A tryptophan on one of the target's strands stood out in this site, among methionines, arginines and a tail carrying a pair of tyrosines. The target was the CRISPR-associated endoribonuclease Cas2 from Betaproteobacteria, and the starting design was an 86-residue minibinder.

Target sequence: MSSLVVLAYDIADDRRRRRAARLCEQRMMRVQESVFEAWLTPAELQRLLDNLHAEIDPHADQIRAYTLNLRDFGRRQVLGAMPAAAPVEDYYLC

Starting binder sequence: MRIVSKNLIRYKDDGEESIYVNFILAEDDDPEVLLPLGVSFLFEKQEDGEWKLISTPINGPEPNISEEELKKLLDIAEKLVKEAVQ

A model of the two together, with the target as the first chain:
């Protein structure tokens, strides 16, 4: 069973941060500089966290992962539009 | 499927430049976005200054998107990248 996961990290070292980003990018969408979102099973999340743990320095770095149901995710509020300030429109892909 | 949201994130890290174009999709008859599908296009800036598509992660509880739909999204993503770097 998949849940929506929001993962955020605070990693100062450039090399460790790039490695963490590469791990997250395999399964997740990057939505902010250090924030990723994806539907993950508990097993997928645990594998990702184990891999991330091997890359970070536990005395300097921090990672947080939040598991949300769809209702709570749908209630999120987003400020700051796309850089071009273009209107958001529904598109149909048939 | 319909595009529920899209965003573009430009990121620089130690001389490497990347652009992520993210789409959240829903079924045409899903007004509440109950089973969202995420499609991301990752572009990296090359030595010649051109932006190259590196990967297209697809994520959702039951991801199901055709190659035709992906091509349409890619066309949109490439246009957004051109606008962002201009």
């Amino acid at each position: 069973m998949s849940s929506l996961v929001v993962l955020a990290y605070d990693i100062a070292d450039d090399r460790r941060r790039r490695r963490a980003a590469r791990l997250c990018e395999q399964r997740m969408m990057r939505v902010q500089e250090s924030v990723f979102e994806a539907w993950l099973t508990p097993a997928e999340l645990q594998r990702l966290l184990d891999n991330l743990h091997a890359e970070i320095d536990p005395h300097a770095d921090q990672i947080r992962a939040y598991t949300l149901n769809l209702r709570d995710f749908g209630r999120r509020q987003v400020l700051g539009a796309m850089p071009a300030a273009a209107p958001v429109e529904d598109y149909y892909l048939c | 499927m319909r595009i529920v949201s899209k965003n573009l994130i430009r990121y620089k890290d130690d001389g490497e430049e990347s652009i992520y174009v993210n789409f959240i999709l829903a079924e045409d008859d899903d007004p509440e976005v109950l089973l969202p599908l995420g499609v991301s296009f990752l572009f990296e800036k090359q030595e010649d200054g051109e932006w190259k598509l590196i990967s297209t992660p697809i994520n959702g509880p039951e991801p199901n998107i055709s190659e035709e739909e992906l091509k349409k999204l890619l066309d949109i993503a490439e246009k957004l990248v051109k606008e962002a770097v201009q």

All structures and binding effects here were computed rather than measured, and could be mistaken. Each candidate was built from, and compared with, the parent sequence, meaning the best design up to that point.

## Candidate 1: positions 7 and 63

The sequence containing N to H at position 7 and P to V at position 63 was predicted to bind with roughly unchanged tightness. The binder's N7, on strand 1, had only grazed target V31 and M82, and its loop residue P63 had no lasting contact. The candidate could not be placed reliably, which left the outcome doubtful, and neither mutation was kept.

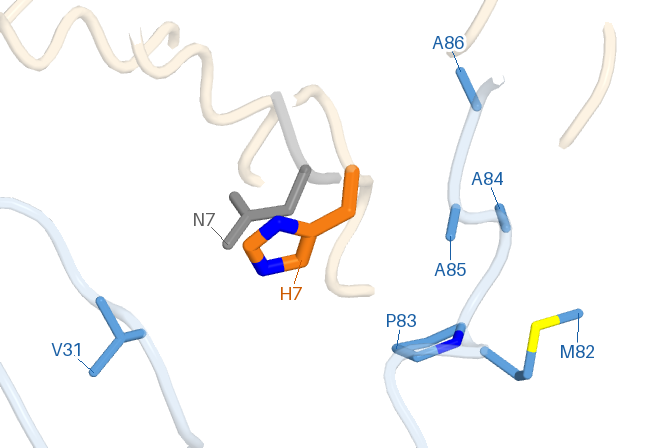
N to H at position 7 near target V31 and M82 to A86, with the old side chain gray, the new one orange and target residues blue. In every panel, a dashed line is a polar contact in that particular model; the description keeps to bonds found in a majority of the models.

## Candidate 2: position 59

The variant with N to M at position 59, on strand 4, engaged the target about as strongly as the parent sequence in the model. Asparagine had rested against target A38 and W39 and hydrogen-bonded to the W39 backbone. Methionine lay along target R27, M28, M29 and A38 but lost W39, so the added surface may have merely offset that loss. It was not kept.

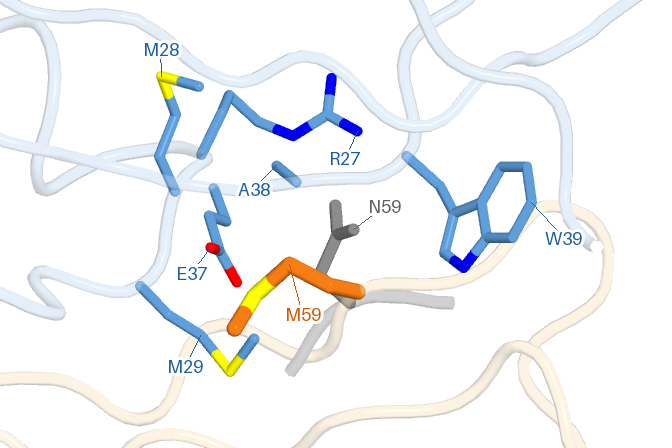
N to M at position 59, with target R27 to M29 and E37 to W39.

## Candidate 3: position 59

With N to G at position 59, the binder was predicted to grip the target worse. No trustworthy structure emerged, and the mutation was dropped. Glycine has no side chain to set against target A38 and W39 and tends to loosen a strand, either of which could explain the decline.

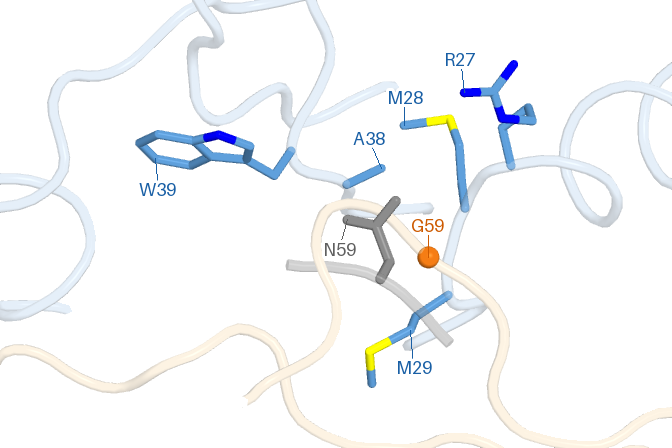
N to G at position 59, with target R27 to M29, A38 and W39.

## Candidate 4: position 9

With I to Y at position 9, predicted binding was much the same. On strand 1, isoleucine had touched target V31 and Q32, whereas tyrosine covered R30 through E33 and hydrogen-bonded to the E33 backbone. Other contacts appeared, but the binder's E16 lost its salt bridge to target R22 and its N59 left target W39. Gains and losses may have cancelled, and isoleucine stayed.

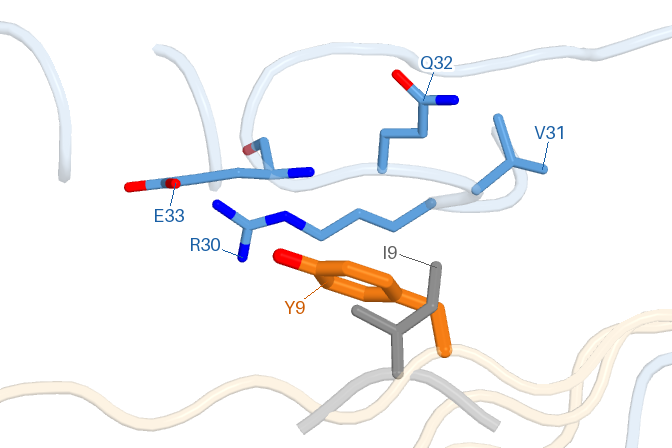
I to Y at position 9, with target R30 to E33.

## Candidate 5: position 2

The sequence containing R to F at position 2 was computed to bind about as tightly as before. Arginine, at the start of strand 1, had leaned on target Y92, while phenylalanine only brushed target L93. That contact therefore seemed dispensable, though the ring brought no benefit and was not adopted.

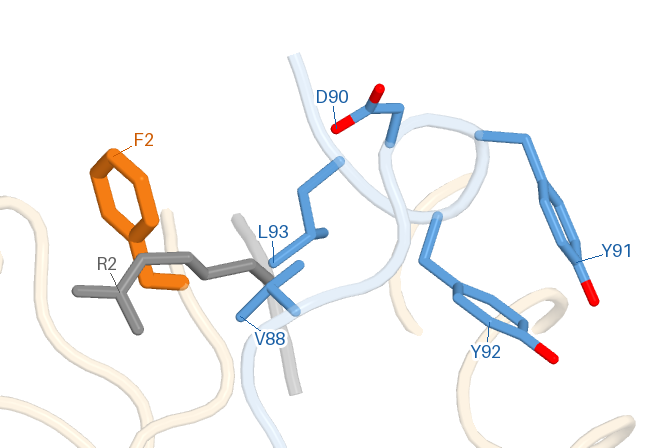
R to F at position 2, with target V88 and D90 to L93.

## Candidate 6: position 8

The variant with L to M at position 8 matched the parent sequence in predicted strength. The flexible methionine turned a glancing contact between strand 1 and target M82 into a fuller one. This extra nonpolar contact was apparently too little to matter, and leucine remained.

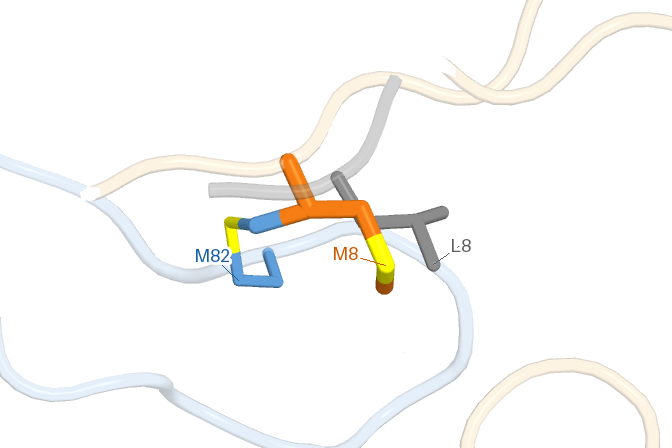
L to M at position 8, beside target M82.

## Candidate 7: position 42

With L to K at position 42, the binder was predicted to grip the target better. Leucine on strand 3 had offered little to the acidic target E25, but lysine formed a salt bridge with it. That pairing probably outweighed repulsion from nearby target R22. The binder's I24 also settled against target M29 and F73, and its I76 against target Y91. This became the parent sequence.

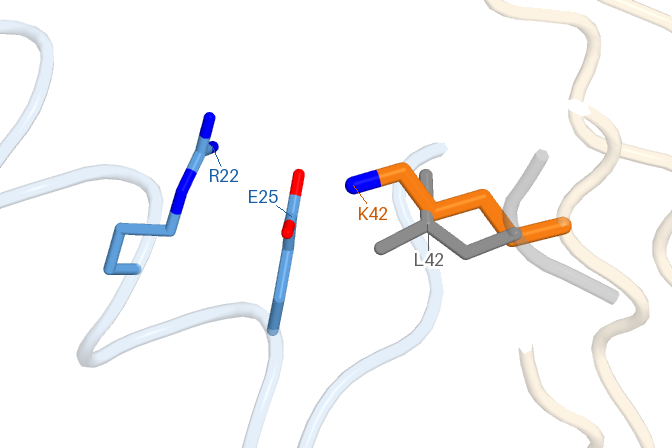
L to K at position 42, with target R22 and E25.

## Candidate 8: position 5

With S to Y at position 5, the binder was expected to bind the target less well. The small serine on strand 1 had hydrogen-bonded to target R76. A rigid ring may have been hard to fit there, but the candidate had no dependable placement to confirm this. It was discarded.

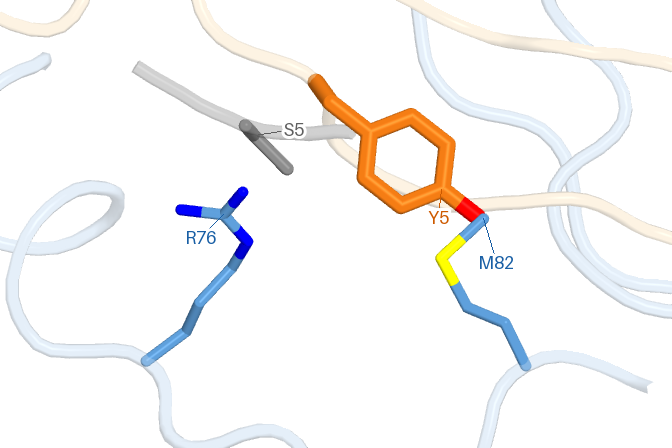
S to Y at position 5, overlaid on the parent's pose, with target R76 and M82.

## Candidate 9: positions 66 and 69

The sequence containing S to P at position 66 and E to D at position 69 showed little change in predicted tightness. Loop position 66 stayed clear of the target, and position 69, on the binder's helix, lost a faint contact with target C94. The binder's R2 also left target Y92, and its K72 and L73 left target L93, suggesting that the tip of the tail contributed little. Neither mutation was kept.

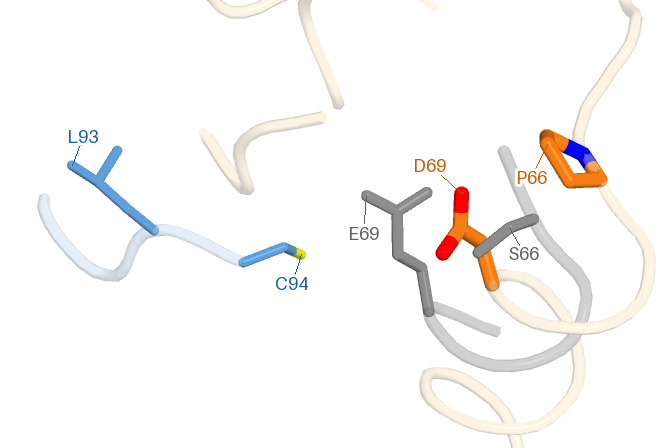
S to P at position 66 and E to D at position 69, with target L93 and C94.

## Candidate 10: position 39

The variant with V to M at position 39 was modelled to engage the target as strongly as the parent sequence. Both side chains, on strand 3, only skimmed target M29. The extra length found nothing more to hold, and valine was retained.

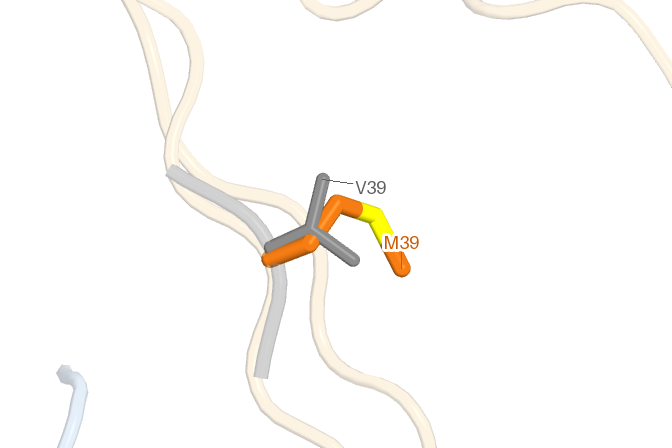
V to M at position 39, with no target residue near enough to draw.

## Candidate 11: position 69

With E to D at position 69 alone, the predicted grip was about the same. The shorter acid met target L93 instead of grazing C94, while the binder's K72 and L73 lost L93. Contacts at the tail's tip again seemed interchangeable, and the mutation was set aside.

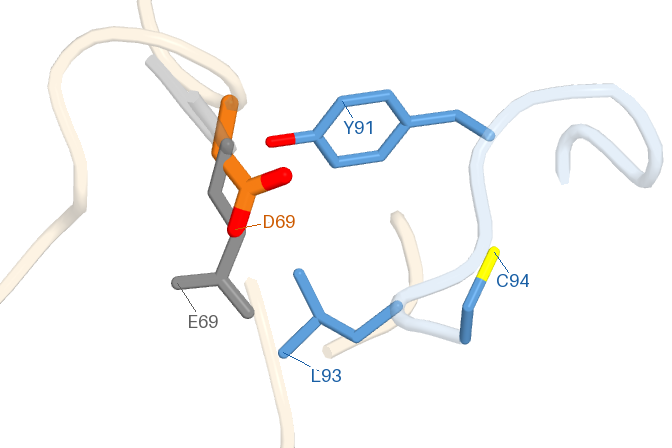
E to D at position 69, with target Y91, L93 and C94.

## Candidate 12: position 60

With G to E at position 60, binding was expected to stay level. The loop glycine had lightly touched target W39. Glutamate came just within reach of target R27 but formed no salt bridge. The binder's S5 lost its hydrogen bond to target R76 and its P61 left W39, without evident cost. Glycine stayed.

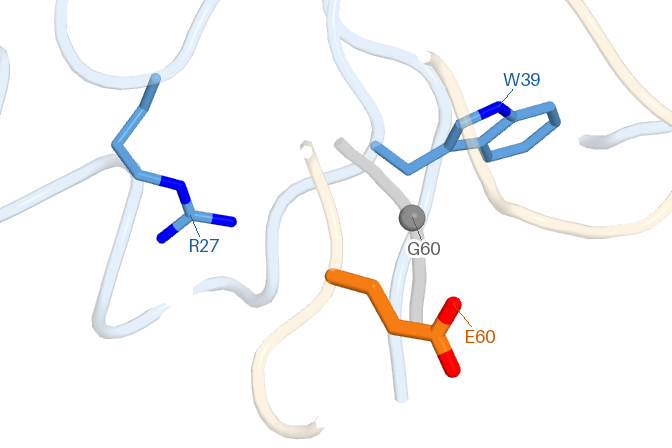
G to E at position 60, with target R27 and W39.

## Candidate 13: position 9

The sequence containing I to L at position 9 was predicted to bind with similar tightness. Leucine kept target Q32 and traded V31 for R30. Together with the earlier tyrosine, this suggested a position that tolerated several large side chains. The parent sequence was unchanged.

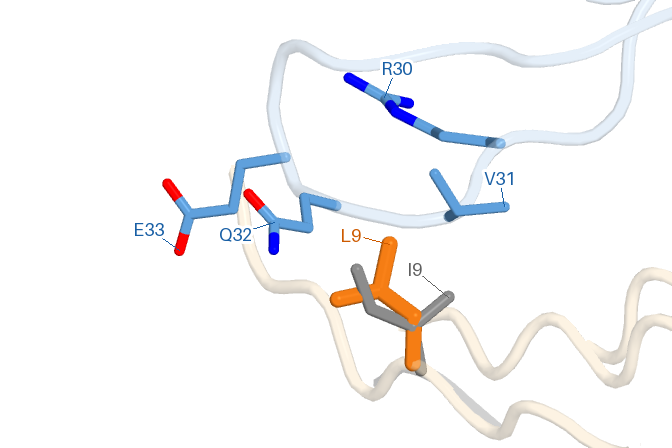
I to L at position 9, with target R30 to E33.

## Candidate 14: positions 33 and 69

The variant with V to D at position 33 and E to Y at position 69 was computed to engage the target about as strongly as the parent sequence. Neither new residue held a lasting contact, and position 69 no longer grazed target C94. The binder shifted, losing contacts with target Y92, F73 and R27. The contacts did not explain the level result, and both mutations were left behind.

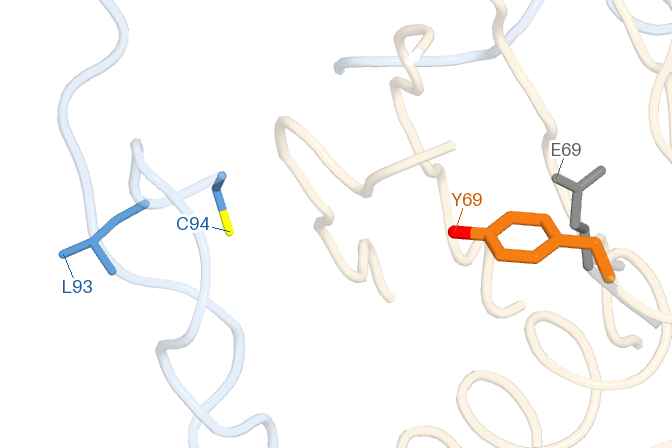
E to Y at position 69, with target L93 and C94.

## Candidate 15: position 24

With I to V at position 24, the modelled grip hardly changed. The shorter side chain on strand 2 still reached target F73 but not M29. Hydrogen bonds from the binder's Y11 to target R30 and from its N59 to the target R27 backbone also disappeared. These losses seemed tolerable, but isoleucine was kept.

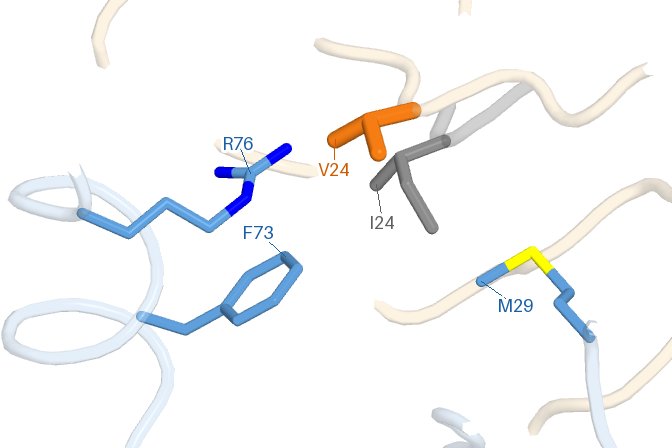
I to V at position 24, with target M29, F73 and R76.

## Candidate 16: position 59

With N to T at position 59, the binder was predicted to bind far better. In this parent, asparagine had touched target A38 and hydrogen-bonded to the backbones of R27 and W39. Threonine gave up the R27 bond, kept the W39 bond and nestled against target M29, A38 and W39.

Threonine suits strands and pairs a methyl group with a hydroxyl. It probably combined nonpolar contact and hydrogen bonding in a way that methionine, which lost W39, and glycine could not. It was carried forward.

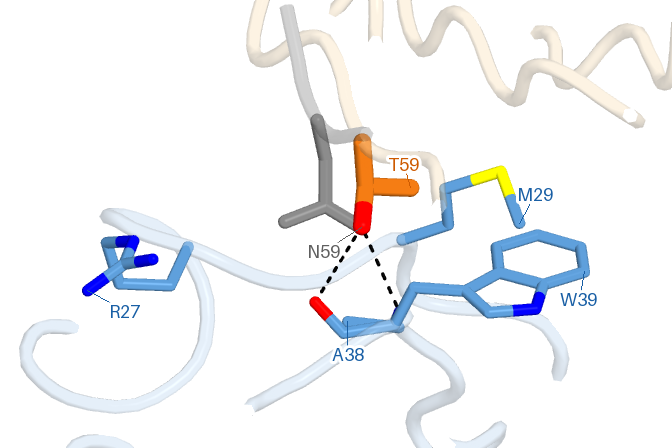
N to T at position 59, with target R27, M29, A38 and W39.

## Candidate 17: position 5

The sequence containing S to M at position 5 was predicted to bind more tightly. Serine had only grazed target R76 in this parent, and methionine made no consistent contact. The binder's P36 gained target F73, while its E69 and I76 lost target L93 and Y91. The contacts gave no clear reason for the gain, though a flexible chain may have fitted where tyrosine had not. This became the parent sequence.

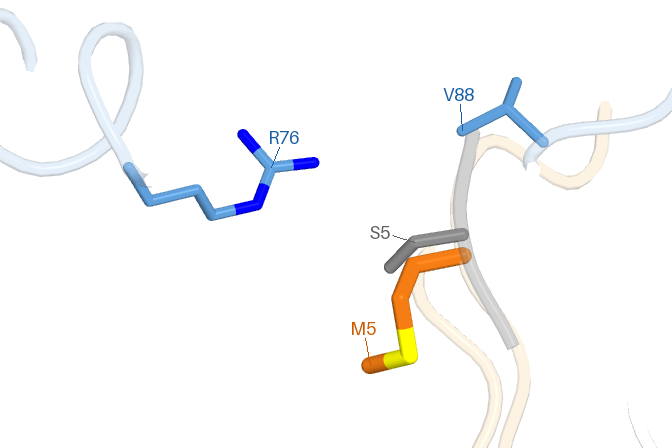
S to M at position 5, with target R76 and V88.

## Candidate 18: positions 5 and 57

The variant with M to S at position 5 and P to V at position 57 engaged the target more strongly than the parent sequence in the prediction. The restored serine hydrogen-bonded to target R76. On strand 4, proline had skimmed target E25 to M28, whereas valine sat firmly against R27 and M28. The binder also gained contacts with target P83, F73 and R71, although its N22 left target M29 and its P36 left target L70.

Both mutations were kept. This sequence differed from the lower-ranked candidate 16 only at position 57, which pointed to valine as a benefit, perhaps because it suits a strand better than proline.

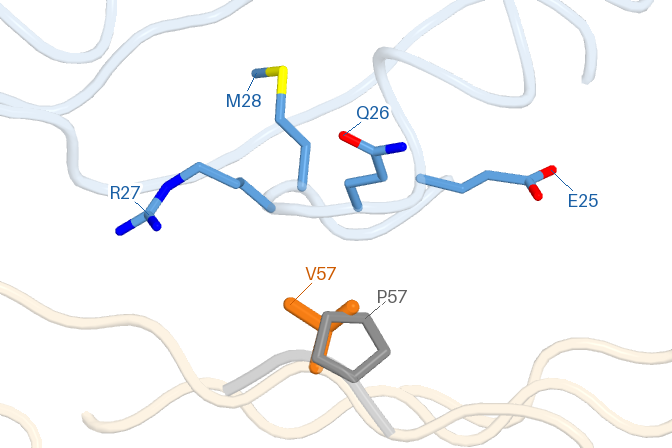
P to V at position 57, with target E25 to M28.

## Candidate 19: position 11

With Y to Q at position 11, the binder was predicted to grip the target about the same. Glutamine on strand 1 still lay against target R30 and E33 but lacked tyrosine's hydrogen bond to R30. A new salt bridge from the binder's D13 to R30 may have compensated. Tyrosine was retained.

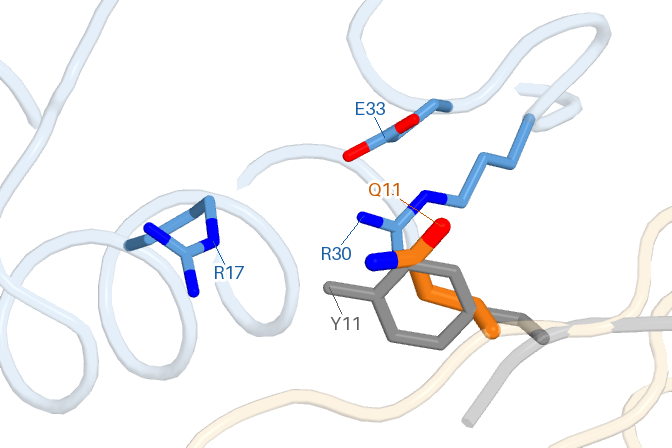
Y to Q at position 11, with target R17, R30 and E33.

## The resulting design

Candidate 18 was the best overall, with a confidently modelled interface and far better predicted binding than the start. It carried L to K at position 42, P to V at position 57 and N to T at position 59.

Final binder sequence: MRIVSKNLIRYKDDGEESIYVNFILAEDDDPEVLLPLGVSFKFEKQEDGEWKLISTVITGPEPNISEEELKKLLDIAEKLVKEAVQ

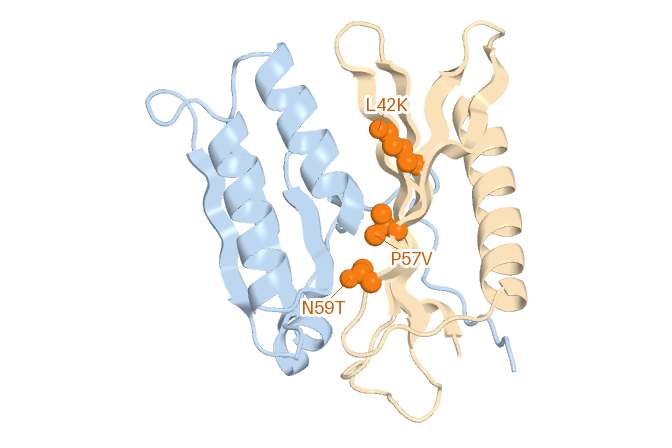
The whole final complex, with the target pale blue, the binder pale orange and side chains that differ from the start as orange spheres.

## What the predictions favored

The predictions favored compact, branched side chains on binder strand 4: threonine at position 59 against target M29, A38 and W39, and valine at position 57 against target R27 and M28. They also favored a positive charge at position 42, facing target E25.

Around these, the binder's Y11, Y20 and N22 hydrogen-bonded to target R30, and its D13 and D14 paired with target R17 and R18. Nonpolar binder residues covered target F73 (I24, V33, P36), M82 (L8) and Y91 (I3, I76). Most of these were never varied, so their importance remained an inference.

The mutations to avoid were glycine at position 59 and tyrosine at position 5, where serine or methionine was acceptable. Extra contact from positions 8 and 9, and rearrangements at the tip of the target's tail, brought no predicted gain.